The target is a thioredoxin-dependent peroxiredoxin, an enzyme that reduces peroxides, and the sequence shown may be one domain of it.

Target sequence: MDLKIGDPAPEFTLPDQDGNPVSLSSLRGQRVVIYFYPKDDTPGCTKEACNFRDRWDRFEANGIRVLGISKDGASCHGKFISKYSLPFTLLTDAEPCPVAAAYGSYGLKKFMGREYMGMMRHSFVIDAEGSLECIYTKVKAETMADQVLADLGLA

The binder is a 78-residue minibinder with two helices.

Starting design: SRRLRILERLLRMYAIRANRYFRLASQLQRLKRKVGGGGIADRLQRQIKQVRELEQRAIRIRLRTFRRIKILRRILRR

The predicted pose of the binder on its target:
Amino acid sequence: MDLKIGDPAPEFTLPDQDGNPVSLSSLRGQRVVIYFYPKDDTPGCTKEACNFRDRWDRFEANGIRVLGISKDGASCHGKFISKYSLPFTLLTDAEPCPVAAAYGSYGLKKFMGREYMGMMRHSFVIDAEGSLECIYTKVKAETMADQVLADLGLA
Amino acid sequence: SRRLRILERLLRMYAIRANRYFRLASQLQRLKRKVGGGGIADRLQRQIKQVRELEQRAIRIRLRTFRRIKILRRILRR
Repeated sequence: MDLKIGDPAPEFTLPDQDGNPVSLSSLRGQRVVIYFYPKDDTPGCTKEACNFRDRWDRFEANGIRVLGISKDGASCHGKFISKYSLPFTLLTDAEPCPVAAAYGSYGLKKFMGREYMGMMRHSFVIDAEGSLECIYTKVKAETMADQVLADLGLA
Repeated sequence: SRRLRILERLLRMYAIRANRYFRLASQLQRLKRKVGGGGIADRLQRQIKQVRELEQRAIRIRLRTFRRIKILRRILRR
């Protein structure tokens, strides 16, 4: 699906690290950053989570919710959060990752000569009215939060 | 309009407040996991419940304020 800035962000309801449902529609009135990532507690995904963690004060000061989304279950997310002291929410989009697919963030990947379907490292900023404000499909894990803050004029 | 600016400030304030309660509840949950069980864990669970209730109140106020802003913007466009 080809999403454009200004389009309504695809809706979702996904469980957080405690099993509680989080709906995008419940976040109206607040800017939301979502970032899809392949797997908890891997080097690239840890760099990305820590970059958001290390900038959390700026997101919080501006009322911006941060949601990380992967296929990992709530227990795995809870361990990842505890290990790296992550102050934001991780959501489970279980295989076959229908929410990631709706965002165009689930697709063909290649690892060690094998092809398979997987979650792409994409990020999105959704405005207070539920519309796409920023779309990031070429993500540098170690600086993603910095780029978001810069693009929002909050660096 | 001055009324709209006041509501927008209120909206941001309750978004920030909801995030702070969310973060506090998450910190308490992590501490409860480290403690395991027993009396300390039970006290932490009660604190988590209280903070979650405050978070939910802040969320409801944010959503109500957001709806009021949308209505006021529609009126002012006329």

The site is a patch of loops, helices and strands that includes the target's Asp18, the stretch from Ser26 to Gln30, and the region around Glu60. All structures and binding outcomes here are computed predictions rather than measurements. Each trial makes one mutation in the parent, the best design so far, and is compared with it.

Q: What happens when binder Asn19, in the first helix, is changed to Gln?

A: The modelled interface deteriorates sharply. Asn19 hydrogen-bonds to target Gln30, whereas the Gln variant cannot be placed reliably on the target. The amide is retained, so its longer reach may be the problem.

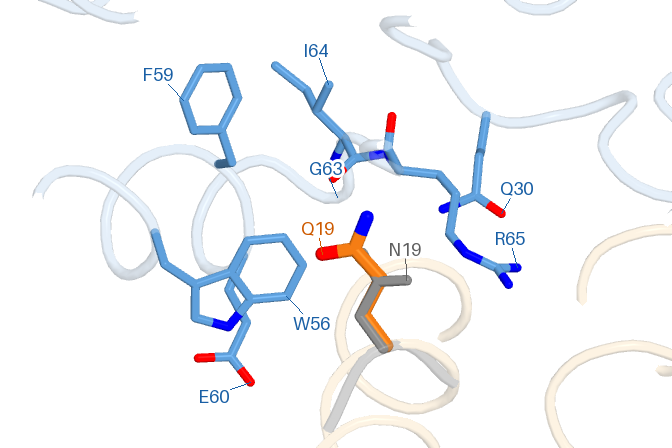
Asn19 to Gln near target Gln30 and Gly63, with the old side chain gray, the new one orange and target residues blue. Only one of the repeated predictions is pictured each time, with dashes for its possible hydrogen bonds; the description keeps to bonds found in a majority of the models.

Q: What does Ala15 to Asn, one turn earlier in that helix, do?

A: It is predicted to weaken binding greatly. Ala15 rests against target Gln30 and Gly63, and with Asn no dependable binding arrangement emerges. A larger, polar group probably does not fit where a methyl does.

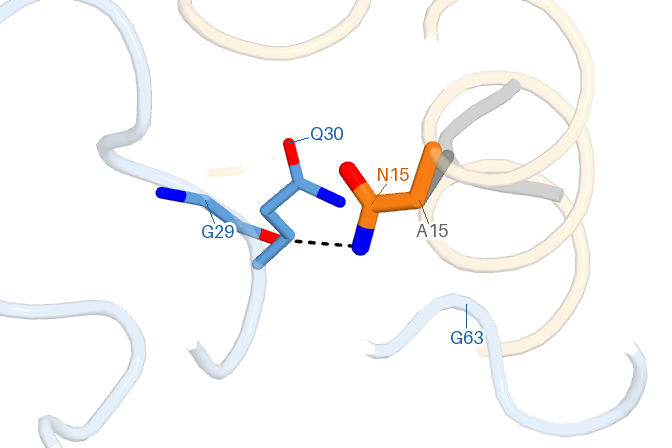
Ala15 to Asn beside target Gly29, Gln30 and Gly63.

Q: How does Arg30 to Leu, farther along the binder's first helix, fare?

A: The modelled interface deteriorates badly. Arg30 lies against target Ile81, and with Leu the binder's placement becomes uncertain. Leu might seem a natural partner for Ile, but Arg's length or charge may matter here.

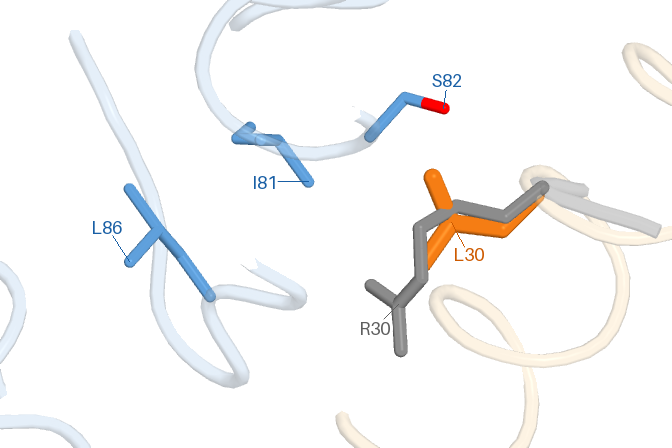
Arg30 to Leu near target Ile81, Ser82 and Leu86.

Q: What follows from Phe22 to Asn, midway along the first helix?

A: The modelled interface improves greatly, and this variant becomes the parent. The Phe ring leans on target Thr89, while Asn hydrogen-bonds to target Arg65. A small amide seems to suit this polar strand surface better. The gain comes even though binder Arg23 loses contact with target Trp56 and binder Arg62 loses its hydrogen bond to target Gln30.

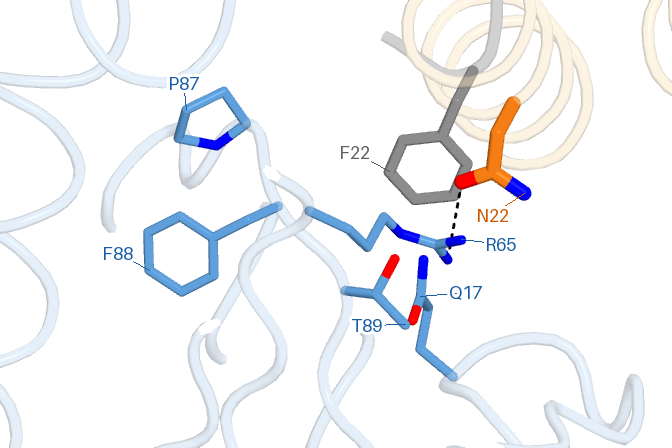
Phe22 to Asn near target Arg65 and Thr89.

Q: With Asn22 in place, what about Leu63 to Gln in the second helix?

A: Binding is predicted to weaken, so Leu stays. Leu63 sits against target Arg28, whereas Gln hydrogen-bonds to the backbone of target Ser26. Binder Asn19 also gains a hydrogen bond to the target's Ile64 backbone, and binder Arg62 regains its bond to Gln30. These additions apparently do not repay the lost nonpolar contact.

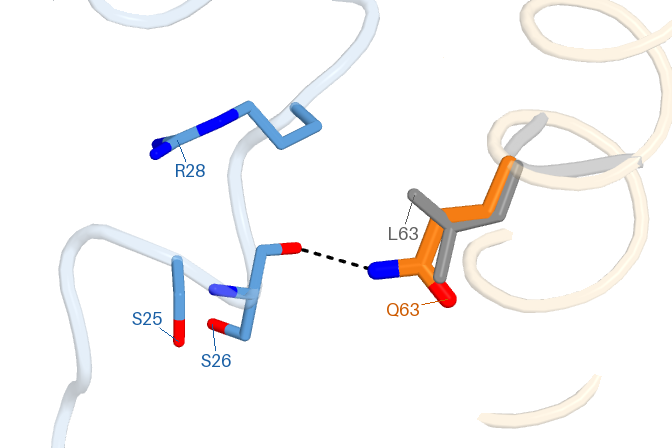
Leu63 to Gln beside target Ser25, Ser26 and Arg28.

Q: What is the effect of Gln29 to Asn in the binder's first helix?

A: It is predicted to strengthen binding, and the new parent carries both Asn22 and Asn29. Either side chain touches target Asp18, so the contacts do not explain the gain. The shorter amide may simply fit more comfortably.

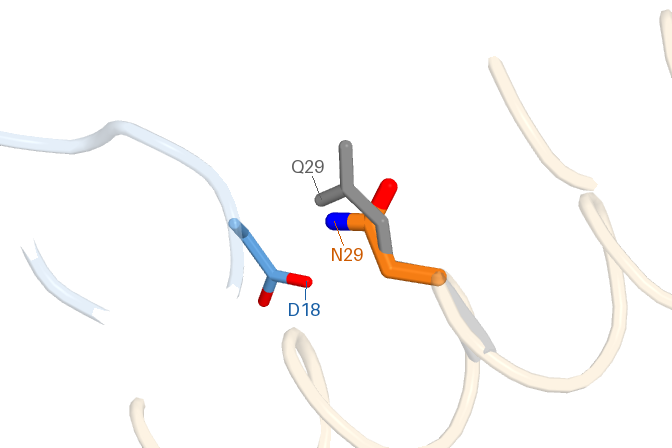
Gln29 to Asn next to target Asp18.

Q: What happens with Lys34 to Glu, also in the first helix?

A: The modelled interface deteriorates sharply. Neither residue holds a lasting contact with the target, and binder Asn19 even gains a hydrogen bond to the target's Ile64 backbone, so the contacts offer no explanation. Reversing the charge might disturb the helix or its longer-range attraction to the target.

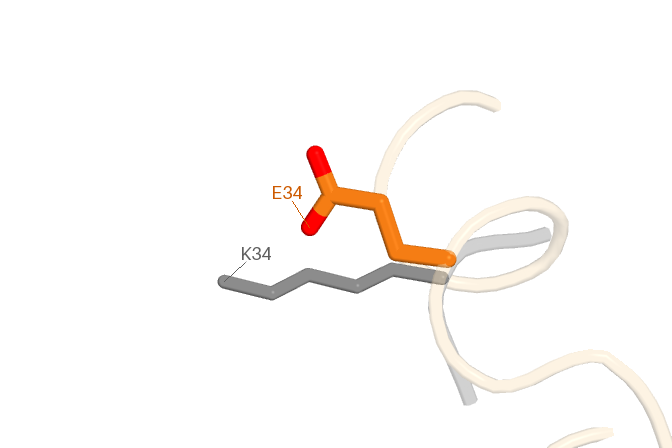
Lys34 to Glu, with no target residue close enough to draw.

Q: And Arg3 to Leu, near the binder's N-terminus?

A: The modelled interface is essentially unchanged, and the parent keeps Arg3. Neither side chain engages the target steadily, which probably explains why the swap matters so little.

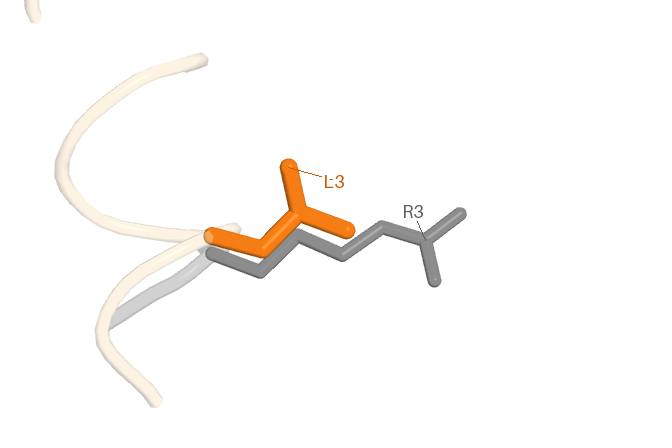
Arg3 to Leu, with no target residue near enough to show.

Q: How does binder Asn19 to Arg turn out?

A: Predicted binding weakens greatly. In this parent, Asn19 hydrogen-bonds to both target Gln30 and the backbone of Gly63, and the Arg variant has no reliable docking position. Together with the Gln result, this suggests a spot too tight for longer side chains.

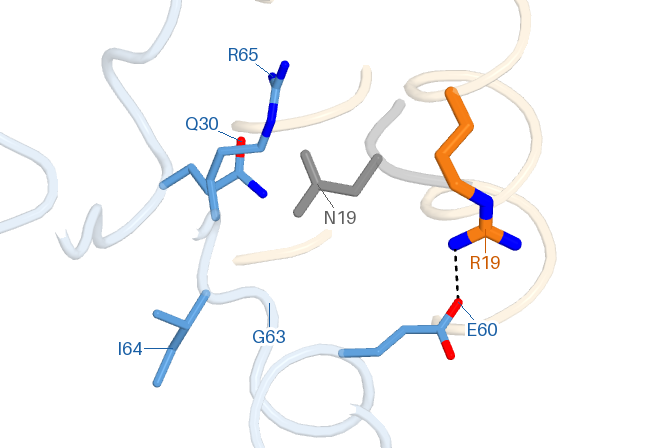
Asn19 to Arg near target Gln30, Glu60 and Gly63.

Q: What does binder Asn22 to His do?

A: The modelled interface deteriorates, and Asn is kept. His preserves the hydrogen bond to target Arg65, lies against it, and adds a bond to Asp16. Elsewhere, binder Ala15 gains contact with target Gln30, and binder Asn29 hydrogen-bonds to target Asp18. However, binder Ile16 leaves target Ala61, binder Arg62 leaves target Gly29, and binder Arg23 loses its salt bridge to target Glu60. A ring here, whether His or Phe, may seat the helix less well than Asn does.

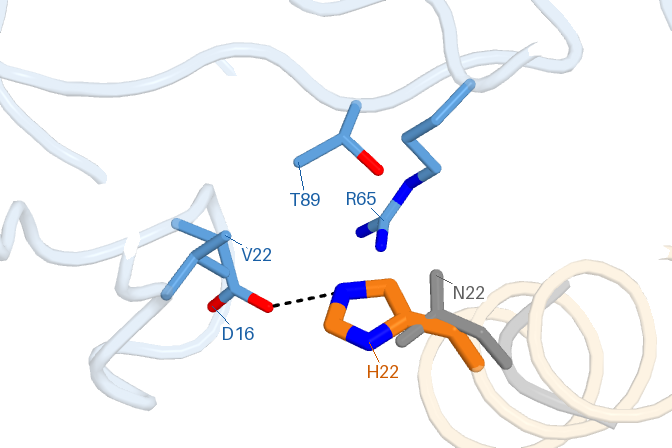
Asn22 to His near target Asp16, Arg65 and Thr89.

Q: What comes of Arg62 to Met in the binder's second helix?

A: This is predicted to weaken binding severely. Arg62 hydrogen-bonds to the backbone of target Ser26 and Arg28 while lying along Leu27, Gly29 and Gln30. With Met, the binder's position is unresolved. Met is long and flexible but cannot donate those bonds, which likely anchor the helix.

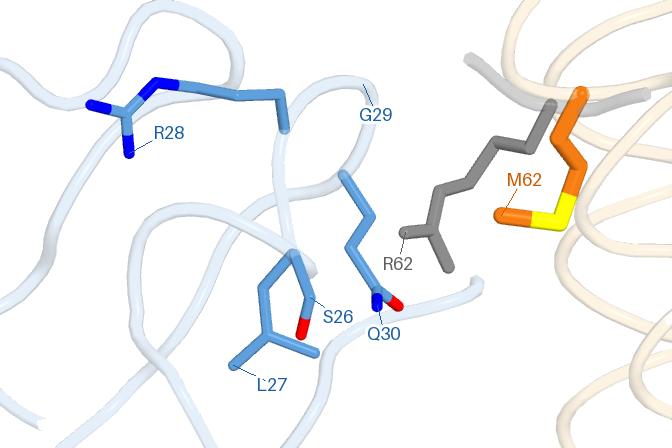
Arg62 to Met, laid onto the parent's pose, beside target Ser26 to Gln30.

Q: What if binder Arg62 is changed to Glu?

A: The modelled interface deteriorates greatly. The binder adopts a different pose, in which Glu62 hydrogen-bonds to target Tyr106, touches Met117 and sits near the like charge of Glu95. A carboxylate cannot donate hydrogen bonds to backbone carbonyls, which may be why the original arrangement is lost.

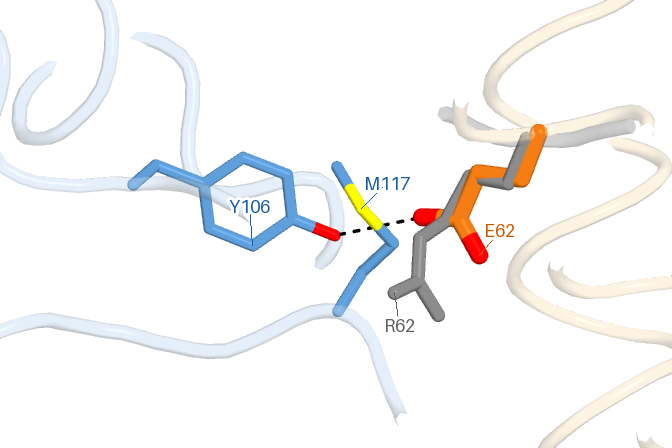
Arg62 to Glu near target Tyr106 and Met117, with the old binder laid onto the new pose.

Q: How does binder Leu63 to Arg fare?

A: Binding is predicted to weaken sharply. Where Leu rests against target Arg28, the new Arg only grazes Ser25, Ser26 and Arg28. Like Gln, it gives up a nonpolar contact, and it may also be repelled by Arg28's positive charge.

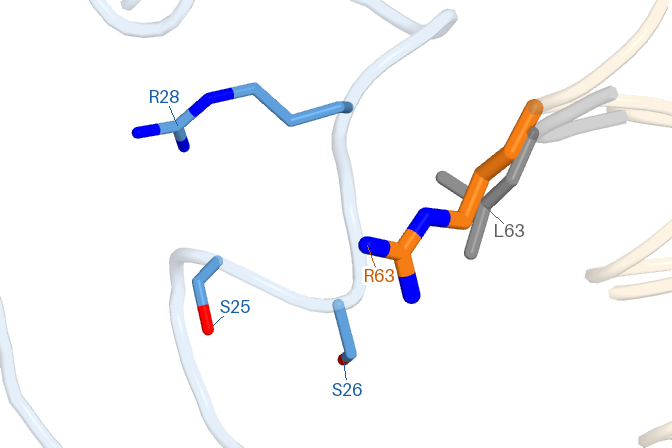
Leu63 to Arg beside target Ser25, Ser26 and Arg28.

Q: What about binder Leu63 to Trp?

A: The modelled interface deteriorates severely. Leu's contact with target Arg28 gives way to a complex too uncertain to interpret. Hydrophobicity alone seems insufficient, and the indole may be too bulky.

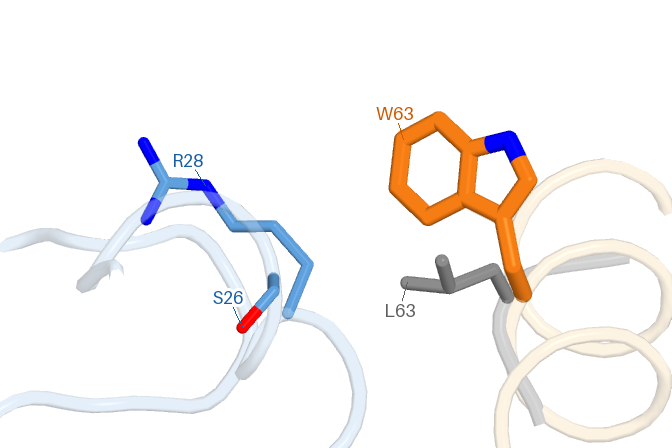
Leu63 to Trp, laid onto the parent's pose, near target Ser26 and Arg28.

Q: What does binder Arg62 to Tyr bring?

A: Predicted binding weakens greatly, and no trustworthy placement is found. A single hydroxyl on a rigid ring probably cannot reproduce Arg's bonds to the backbone of target Ser26 and Arg28.

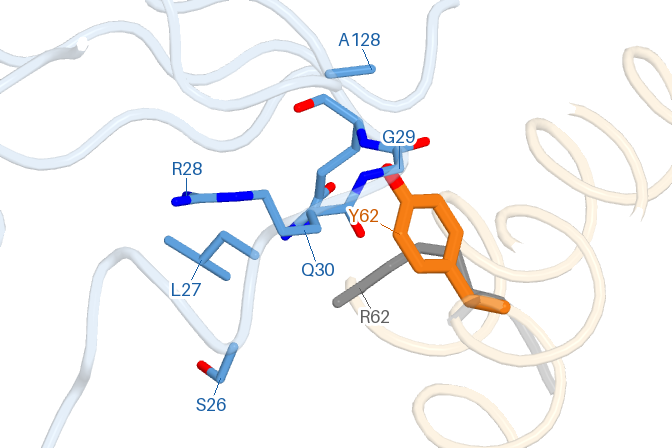
Arg62 to Tyr, laid onto the parent's pose, near target Ser26 to Gln30 and Ala128.

Q: What happens when Phe66, in the binder's second helix, is changed to Lys?

A: The modelled interface deteriorates badly. Phe66 spans target Arg28, Gly29, Ala128 and Glu129, while the Lys variant finds no settled position. Lys could in principle pair with Glu129, but it lacks the broad, flat face that appears to bridge these loops.

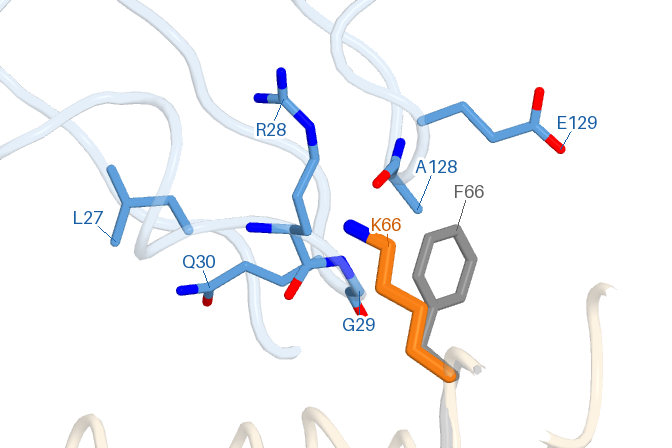
Phe66 to Lys, laid onto the parent's pose, near target Arg28, Gly29, Ala128 and Glu129.

Q: What is the result of binder Arg62 to Ala?

A: It is predicted to weaken binding greatly, leaving the docking uncertain. A methyl offers neither Arg's backbone hydrogen bonds nor its reach along target Leu27, Gly29 and Gln30. Since Ala is unlikely to clash, the result suggests that Arg's own contacts are needed.

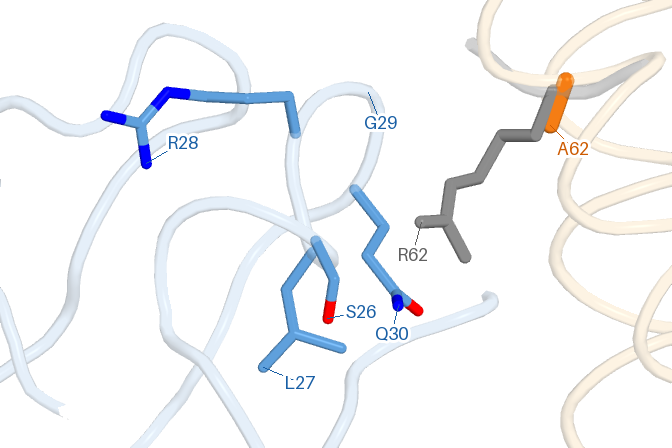
Arg62 to Ala, laid onto the parent's pose, beside target Ser26 to Gln30.

Q: How does binder Arg62 to His turn out?

A: The modelled interface deteriorates sharply, with no convincing bound arrangement. His can donate a hydrogen bond, but it is short and mostly neutral, so it probably cannot engage the backbone of target Ser26 and Arg28 as Arg does.

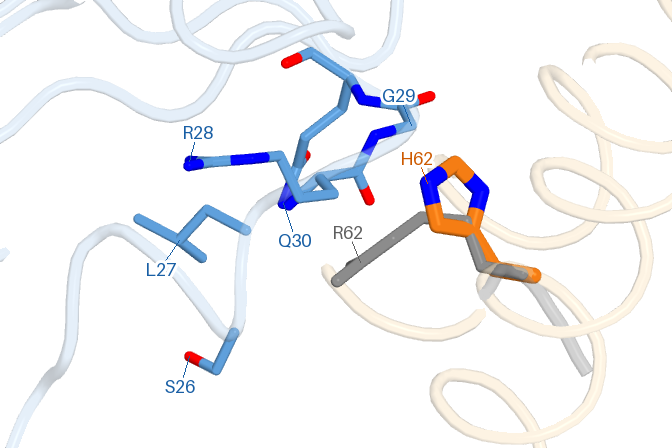
Arg62 to His, laid onto the parent's pose, beside target Ser26 to Gln30.

The best design overall carries Phe22 to Asn and Gln29 to Asn. Its interface is predicted with confidence and is greatly improved over the start.

Final design: SRRLRILERLLRMYAIRANRYNRLASQLNRLKRKVGGGGIADRLQRQIKQVRELEQRAIRIRLRTFRRIKILRRILRR

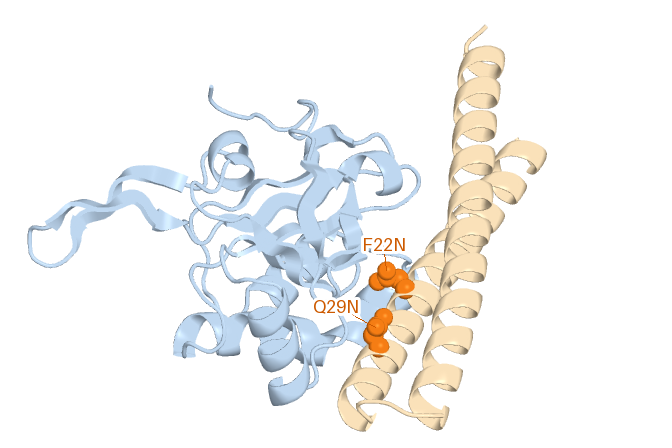
The whole final complex, with the target pale blue, the binder pale orange and the side chains changed from the start as orange spheres.

For the binder's second helix, the predictions favor Arg62 to bond with the backbone of target Ser26 and Arg28, a medium-sized nonpolar Leu63 against target Arg28, and an aromatic Phe66 spanning that loop and target Ala128 and Glu129.

On the first helix, they favor compact side chains: Ala15, Asn19 bonding to target Gln30 and Gly63, Asn22 bonding to target Arg65, and Asn29 beside target Asp18. They also favor keeping binder Arg30 against target Ile81. In the final model, binder Arg20 and Arg23 form salt bridges with target Glu60, and binder Arg33 and Arg52 do so with target Asp18, though no trial mutates these positions.

The predictions argue against larger side chains at binder positions 15 and 19, rings at 22, Leu at 30, Glu at 34, polar or very bulky residues at 63, Lys at 66, and every tested replacement for Arg62. On this target, they favor side chains that fit their spot closely, and an extra hydrogen bond alone is no assurance of a better modelled interface.